# Reading a nanobody interface on a RecA/RadA recombinase

The starting design is a 118-residue nanobody that sits across strands and loops of a RecA/RadA recombinase from Enterobacterales, using both its CDRs and its framework. The target sequence may be a single domain of the protein.

Target: MAKNFVQDGNTIAITATTDITSGSPVIVGDLVAVAITDIASGRTGDGFVSGVFQLPKLAADVIPAGKKVFIKDDVVQLVATDAVAAGYAWEAAAKDVTVIAVKLNG

Starting design: EVQLVESGGGLVQPGGSLTLSCAASGFISRFLYVAWYRQAPGKKRELVAGIYRRGTTHYMDSVKGRFTISRDNAKNSVYLQMNSLRAEDTAVYYCAALYSVSRISEYWGQGTLVTVSS

The predicted pose of the binder on its target:
């Protein structure tokens, strides 16, 4: 094992500046995490940065499986503008579908 | 526990207006998306209008300009203003919400009937 190994990189620490609910997407710099538990403002908890998670999706977007997706305002979308790359669609989602499974960060 | 209660349905003449209300229980910070769906006899349920927690709205094409969705966070309620009603708008209207506790869950109301008839 390399002596500079730290961890597998499946989770990241999140220090909440506002109350965070479990399962919510959380932006950590350029990463999208999913909060594992509720995290009260001023406290530190953990978020997943890998894995597949169901997240809310812009209803108007038609997303094919495997498509690169972004998060803005806690919602998955196709458009990258002012959004953070979230990973890849794990399933197709048609117009007017409001949730989508996303493979976080690739 | 989340409960959604619709009200405001009824019989209205073509060209008339109705306001539907959806009163929700639960914590307002956990409502990610609230929407109205409708289902006419013999047709599949369709998304009519929705509003995301941060205020973005969505409408099906056939109701744009006639229907307006809005939210009152103080009353934990969502409204659908329906104007210029037509016979094709006749349906049972359902309120539905995406709600976050430990995971995202979907909750549905029981529905309210809107009939547009001469």
């Amino acid at each position: 094992m390399a002596k500079n190994f730290v961890q597998d990189g499946n989770t990241i620490a999140i220090t909440a500046t506002t109350d965070i609910t479990s399962g919510s997407p959380v932006i950590v710099g350029d990463l999208v995490a999913v909060a594992i538990t509720d995290i009260a403002s001023g406290r530190t908890g953990d978020g997943f940065v890998s894995g597949v998670f169901q997240l809310p999706k812009l209803a108007a977007d038609v997303i094919p499986a495997g498509k690169k997706v972004f998060i803005k305002d806690d919602v998955v979308q196709l458009v990258a503008t002012d959004a953070v790359a979230a990973g890849y669609a794990w399933e197709a989602a048609a117009k007017d579908v409001t949730v989508i499974a996303v493979k976080l960060n690739g | 526990e989340v409960q959604l209660v619709e009200s405001g349905g009824g019989l209205v003449q073509p060209g008339g207006s109705l306001t539907l209300s959806c009163a929700a229980s639960g914590f307002i910070s956990r409502f990610l998306y609230v929407a109205w769906y409708r289902q006419a006899p013999g047709k599949k349920r369709e998304l009519v209008a929705g509003i995301y927690r941060r205020g973005t709205t969505h409408y099906m094409d056939s109701v744009k300009g006639r229907f307006t969705i809005s939210r009152d966070n103080a009353k934990n309620s969502v409204y659908l203003q329906m104007n210029s009603l037509r016979a094709e708008d006749t349906a049972v209207y359902y309120c539905a919400a995406l709600y976050s506790v430990s995971r995202i869950s979907e909750y549905w109301g029981q529905g309210t009937l809107v009939t547009v008839s001469s």

Nothing here is measured; every structure and every effect on binding is a prediction. Numbering runs sequentially along each chain and follows no antibody scheme.

In CDR1, Arg30 pairs with target Asp38, while Leu32 and Tyr33 rest on target Pro56 and Thr98. In CDR2, Tyr52 hydrogen-bonds to the target backbone, Arg53 and Arg54 pair with target Asp74, and His58 bonds to target Asp96. Framework Leu47 also meets that aspartate, and Asp61 forms a salt bridge with target Lys95.

Each variant makes one binder edit to the working design, meaning the best so far.

## Across the CDR loops

Against the working design, Arg103Gly is predicted to leave binding about unchanged. The CDR3 arginine has no stable partner, and glycine only grazes target Ser22 and Gly23, so little is traded. The edit is not kept.

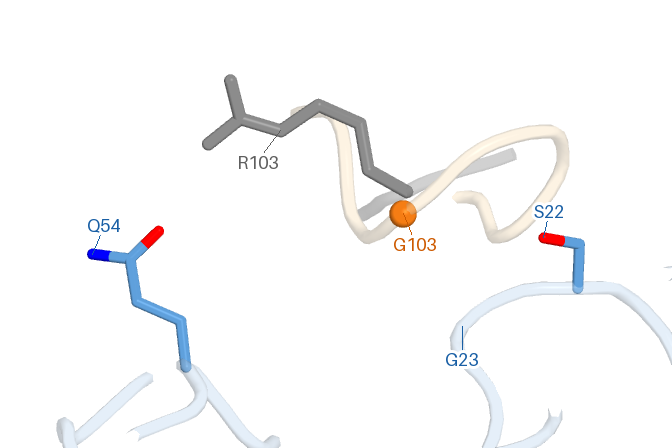
Arg103Gly near target Ser22, Gly23 and Gln54, with the old side chain gray, the new one orange and target residues blue. In every panel, a dashed line is a polar contact in that particular model; some don't hold up in repeat predictions, and the text doesn't count them.

Honestly, the Tyr33Leu mutant looks like a large improvement in predicted binding, and it becomes the working design. Both side chains lie against target Thr98, and binder Arg30 loses its salt bridge to target Asp38, so the contacts don't explain the gain. Perhaps the smaller leucine fits more comfortably than an aromatic ring.

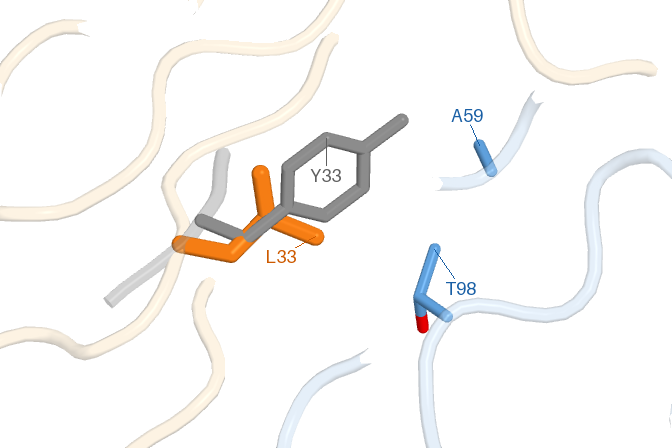
Tyr33Leu beside target Ala59 and Thr98.

With Tyr52Leu, the binder is predicted to grip the target far worse. Tyrosine hydrogen-bonds to the backbone of target Lys57 and Ala59 and nestles against Lys57, Leu58 and Val75. With leucine, the binder cannot be placed reliably. Leucine has neither the hydroxyl nor the broad ring, which suggests that this combination anchors CDR2. Tyr52 stays.

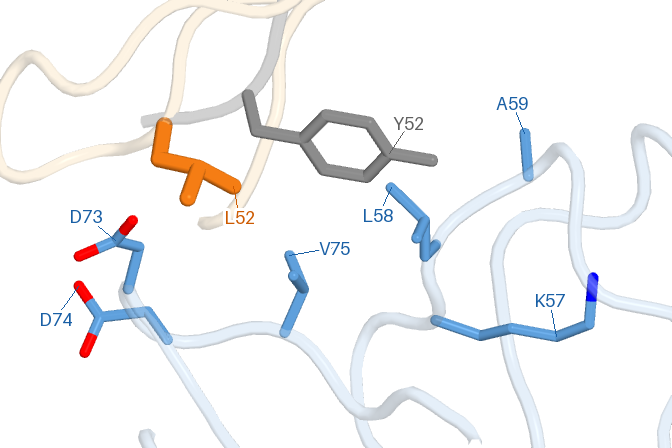
Tyr52Leu with target Lys57, Leu58, Ala59 and Val75.

The prediction for Leu32Ala reads as affinity-neutral. Alanine still reaches target Pro56, but the binder shifts. Its Arg54 leaves target Asp74 for the backbone of Lys72, close to a like charge, and its Ser100 loses a backbone bond to target Ser22. The rearrangement brings no net benefit, so Leu32 remains.

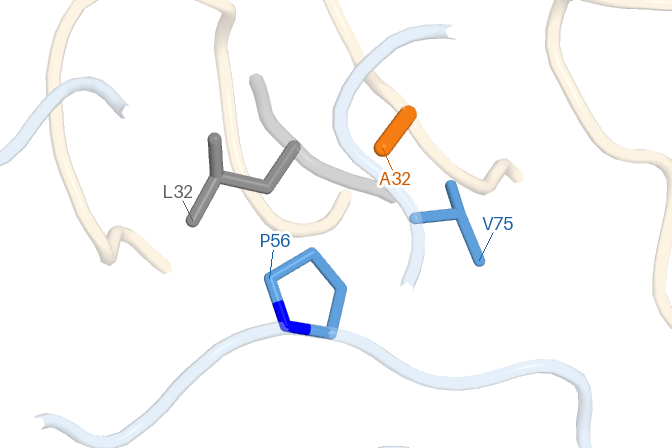
Leu32Ala beside target Pro56 and Val75.

## CDR3 and the target strands

As for Arg103Gly, now on the Leu33 background, the binder ends up with better predicted binding, and the edit is carried forward. Glycine again only brushes target Ser22 and Gly23, but this time binder Ser100 gains hydrogen bonds to target Thr21 and Ser24. Removing the arginine may let the loop settle differently. The same edit is neutral alongside Tyr33, so its value appears to depend on the rest of the interface.

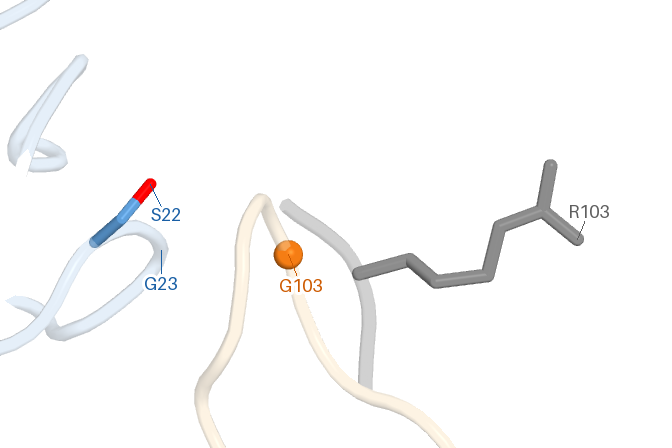
Arg103Gly beside target Ser22 and Gly23.

Ile104Leu is likely a setback, going by the prediction. Isoleucine contacts target Leu55, whereas leucine spreads over Gln54, Leu55, Pro56 and Val99. Meanwhile, binder Ser100 trades its bond to target Thr21 for one to the Ser24 backbone. Moving the side chain's branch point may nudge the loop, and touching more residues need not mean a better fit. Ile104 stays.

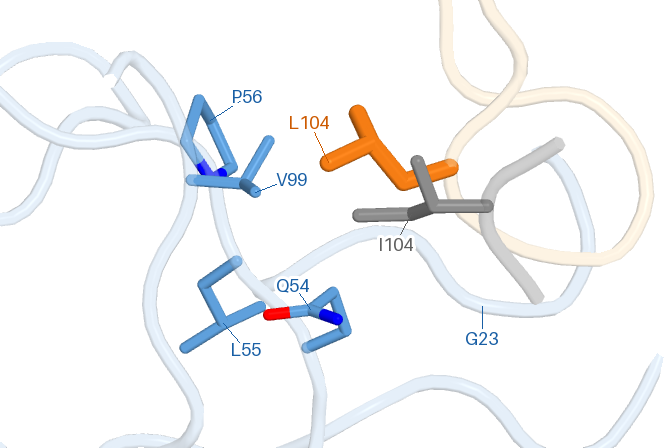
Ile104Leu among target Gln54, Leu55, Pro56 and Val99.

Against the working design, Leu98Trp is predicted to make a far poorer binder, and it is dropped. Leucine lies against target Thr98 and Val99, while tryptophan keeps only Val99. Binder Ser100 also loses its bond to target Ser24, although binder Tyr52 picks up target Pro56. The rigid indole is probably too bulky for this spot.

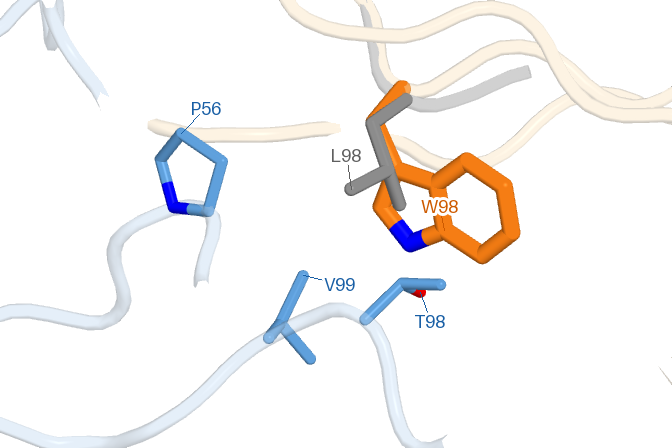
Leu98Trp with target Pro56, Thr98 and Val99.

## Around target Thr21, Ser22 and Asp38

The Arg30Thr mutant looks like a step backward in predicted binding. In the working design, arginine leans on target Thr21 and again has its salt bridge to Asp38. Short, neutral threonine holds no lasting contact, and binder Ser100 swaps its bonds to target Thr21 and Ser24 for one to the Ser24 backbone. Lost reach and charge are the likely cost, and Arg30 stays.

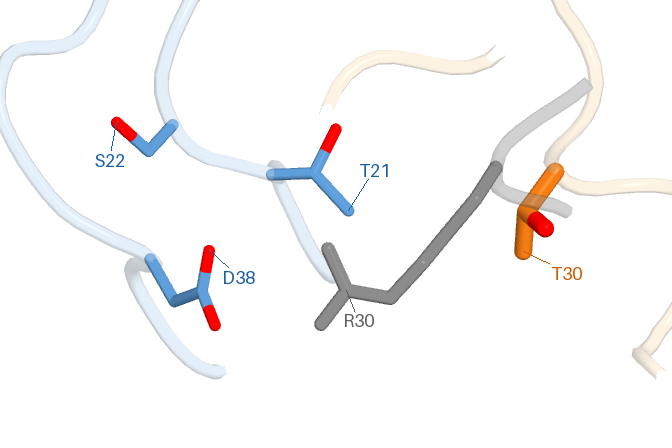
Arg30Thr near target Thr21, Ser22 and Asp38.

With Val101Glu, the binder is predicted to grip the target better, and the edit joins the working design. Either residue only skims target Ser22, and glutamate forms no salt bridge. Binder Leu98 gains contact with target Pro56, but the contacts give no clear cause. A charged side chain may suit this peripheral position better than a greasy one.

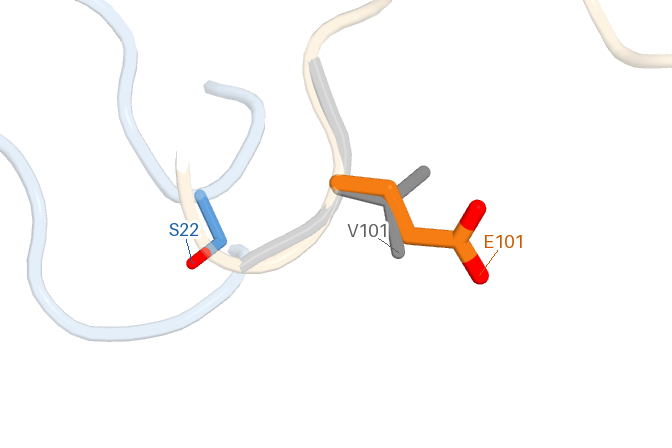
Val101Glu beside target Ser22.

The prediction for Arg30Ser reads as affinity-reducing, so it is set aside. Like threonine, serine gives up target Thr21 and Asp38. Binder Ser100 and Ser102 gain hydrogen bonds involving backbone atoms, while binder Arg53 loses target Thr21 and Ser24, and binder Leu98 loses target Pro56. Both small polar replacements point to a need for a long, positive side chain.

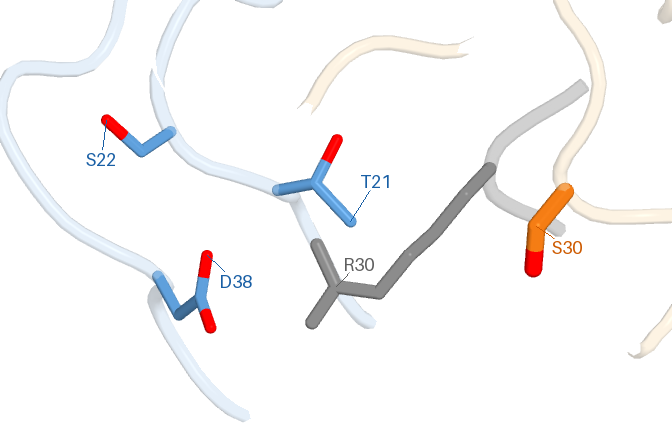
Arg30Ser near target Thr21, Ser22 and Asp38.

## The acidic loop and the hydrophobic patch

As for Arg53Asn, the binder ends up with weaker predicted binding. Arginine forms a salt bridge with target Asp74 and hydrogen-bonds to Thr21 and Ser24, linking separate stretches of the target. Asparagine manages only a hydrogen bond to Asp74, and CDR3 contacts shuffle as well. It presumably lacks the length and charge for the job, so Arg53 stays.

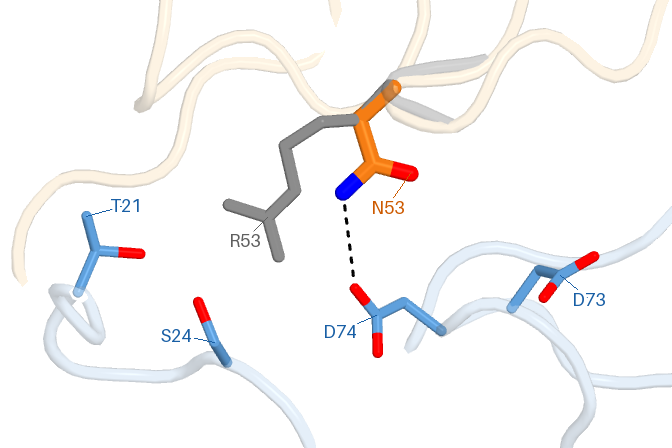
Arg53Asn with target Thr21, Ser24, Asp73 and Asp74.

Arg54Lys is likely a wash for predicted binding. Lysine preserves both the contact with target Asp73 and the salt bridge to Asp74, as you might expect from another long, positive side chain. The working design keeps arginine.

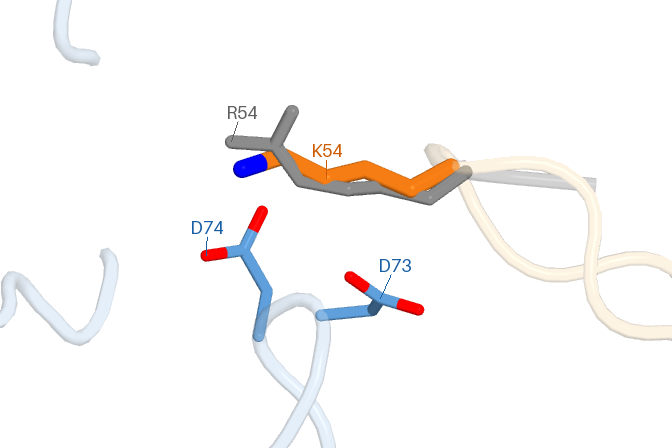
Arg54Lys beside target Asp73 and Asp74.

Against the working design, Leu98Phe is predicted to give a much poorer binder. Leucine now touches target Pro56, Thr98 and Val99, and phenylalanine retains only Val99. Binder Ser100 and Ser102 also lose bonds to target Ser24 and Ser22, respectively. Both aromatics lose Thr98 and disturb the loop's hydrogen bonds, suggesting that shape matters here beyond hydrophobicity. Leu98 remains.

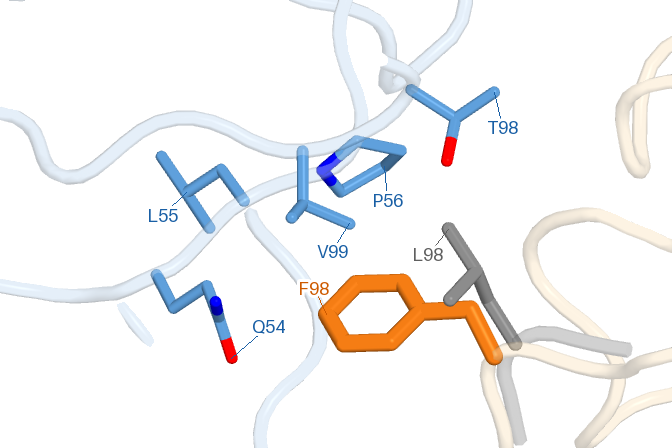
Leu98Phe with target Gln54, Leu55, Pro56, Thr98 and Val99.

Honestly, the Arg54Leu mutant looks like a wash in the prediction, and it is not adopted. Leucine stays against target Asp73 but cannot form the salt bridge to Asp74. Binder Arg53 loses its bonds to target Thr21 and Ser24 while keeping its own bridge to Asp74. I would infer that the charge at position 53 matters more than the one at 54.

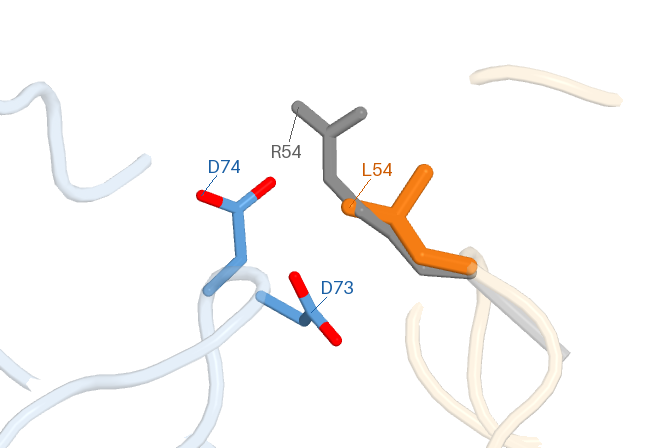
Arg54Leu beside target Asp73 and Asp74.

## CDR3 along target Thr21 to Ser24

With Ser102Thr, the binder is predicted to grip about the same. Its hydrogen bond to target Ser22 comes from the binder's backbone and survives the swap, which probably explains why an extra methyl group matters so little. Ser102 stays.

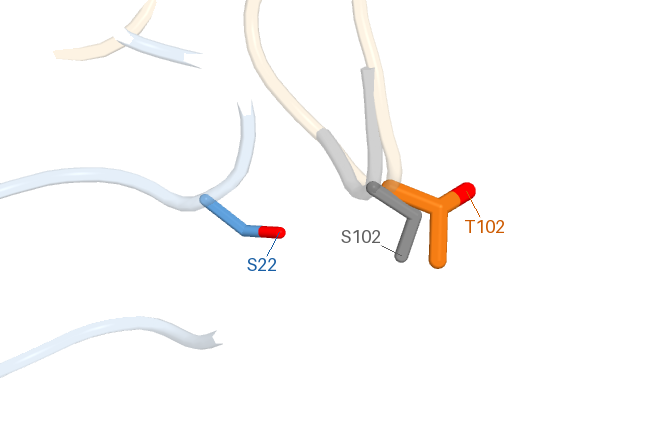
Ser102Thr beside target Ser22.

The prediction for Gly103Tyr reads as affinity-neutral, and glycine is retained. Tyrosine makes the same glancing contact with target Ser22 and Gly23, and binder Ser102 gains a bond between its backbone and that of target Ser22. Since a large ring does as well, the earlier gain may owe more to losing arginine than to glycine's flexibility.

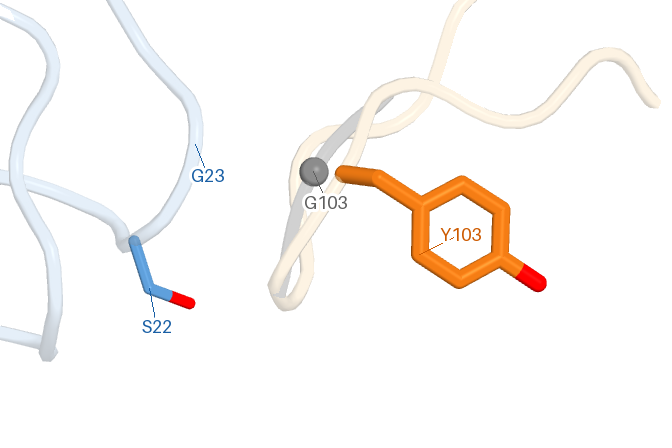
Gly103Tyr beside target Ser22 and Gly23.

As for Ser100Met, the binder is expected to bind about as well as before. Serine hydrogen-bonds to target Thr21, Ser24 and the Ser22 backbone, whereas methionine lies against Thr21 and Gly23. Elsewhere, binder Arg53 loses its hydrogen bonds, Leu98 leaves target Pro56, and Ile104 gains target Val99. New packing may offset the losses, so serine's bonds seem replaceable. The edit is not kept.

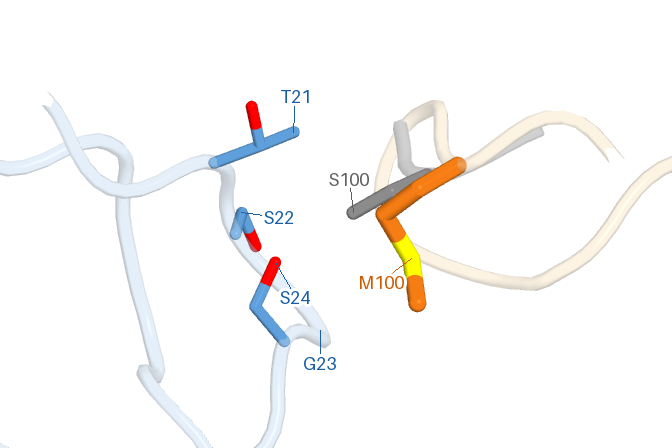
Ser100Met with target Thr21, Ser22, Gly23 and Ser24.

## The interface as a whole

The best design carries Tyr33Leu, Val101Glu and Arg103Gly. It is predicted to bind far better than the start, with a confidently modelled interface.

Final design: EVQLVESGGGLVQPGGSLTLSCAASGFISRFLLVAWYRQAPGKKRELVAGIYRRGTTHYMDSVKGRFTISRDNAKNSVYLQMNSLRAEDTAVYYCAALYSESGISEYWGQGTLVTVSS

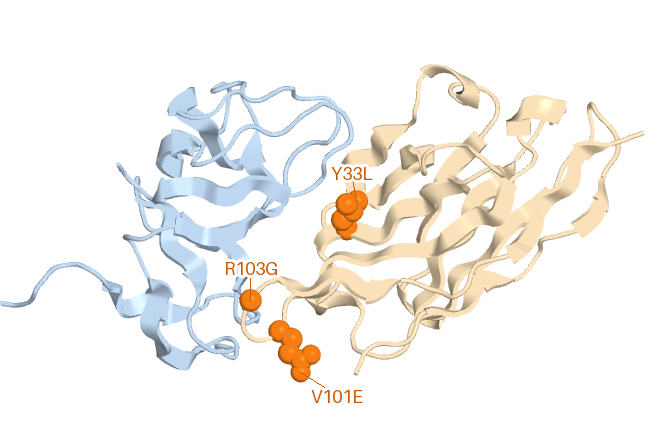
The whole final complex, with the target pale blue, the binder pale orange and the side chains that differ from the start as orange spheres.

The predictions favor a binder with tyrosine at 52 against the backbone of target Lys57 and Ala59, and with long, positive arginines at 30 and 53 reaching target Asp38 and Asp74. They favor aliphatic side chains on the patch formed by target Leu55, Pro56, Thr98 and Val99: leucine at binder positions 33 and 98, and isoleucine at 104.

At the binder's edge, glutamate is preferred to valine at 101, and glycine or tyrosine serves at 103. Positions 32, 54, 100 and 102 tolerate the replacements tried. The predictions argue against aromatic rings at 33 or 98, leucine at 52 or 104, short neutral residues at 30 or 53, and arginine at 103 once Leu33 is in place.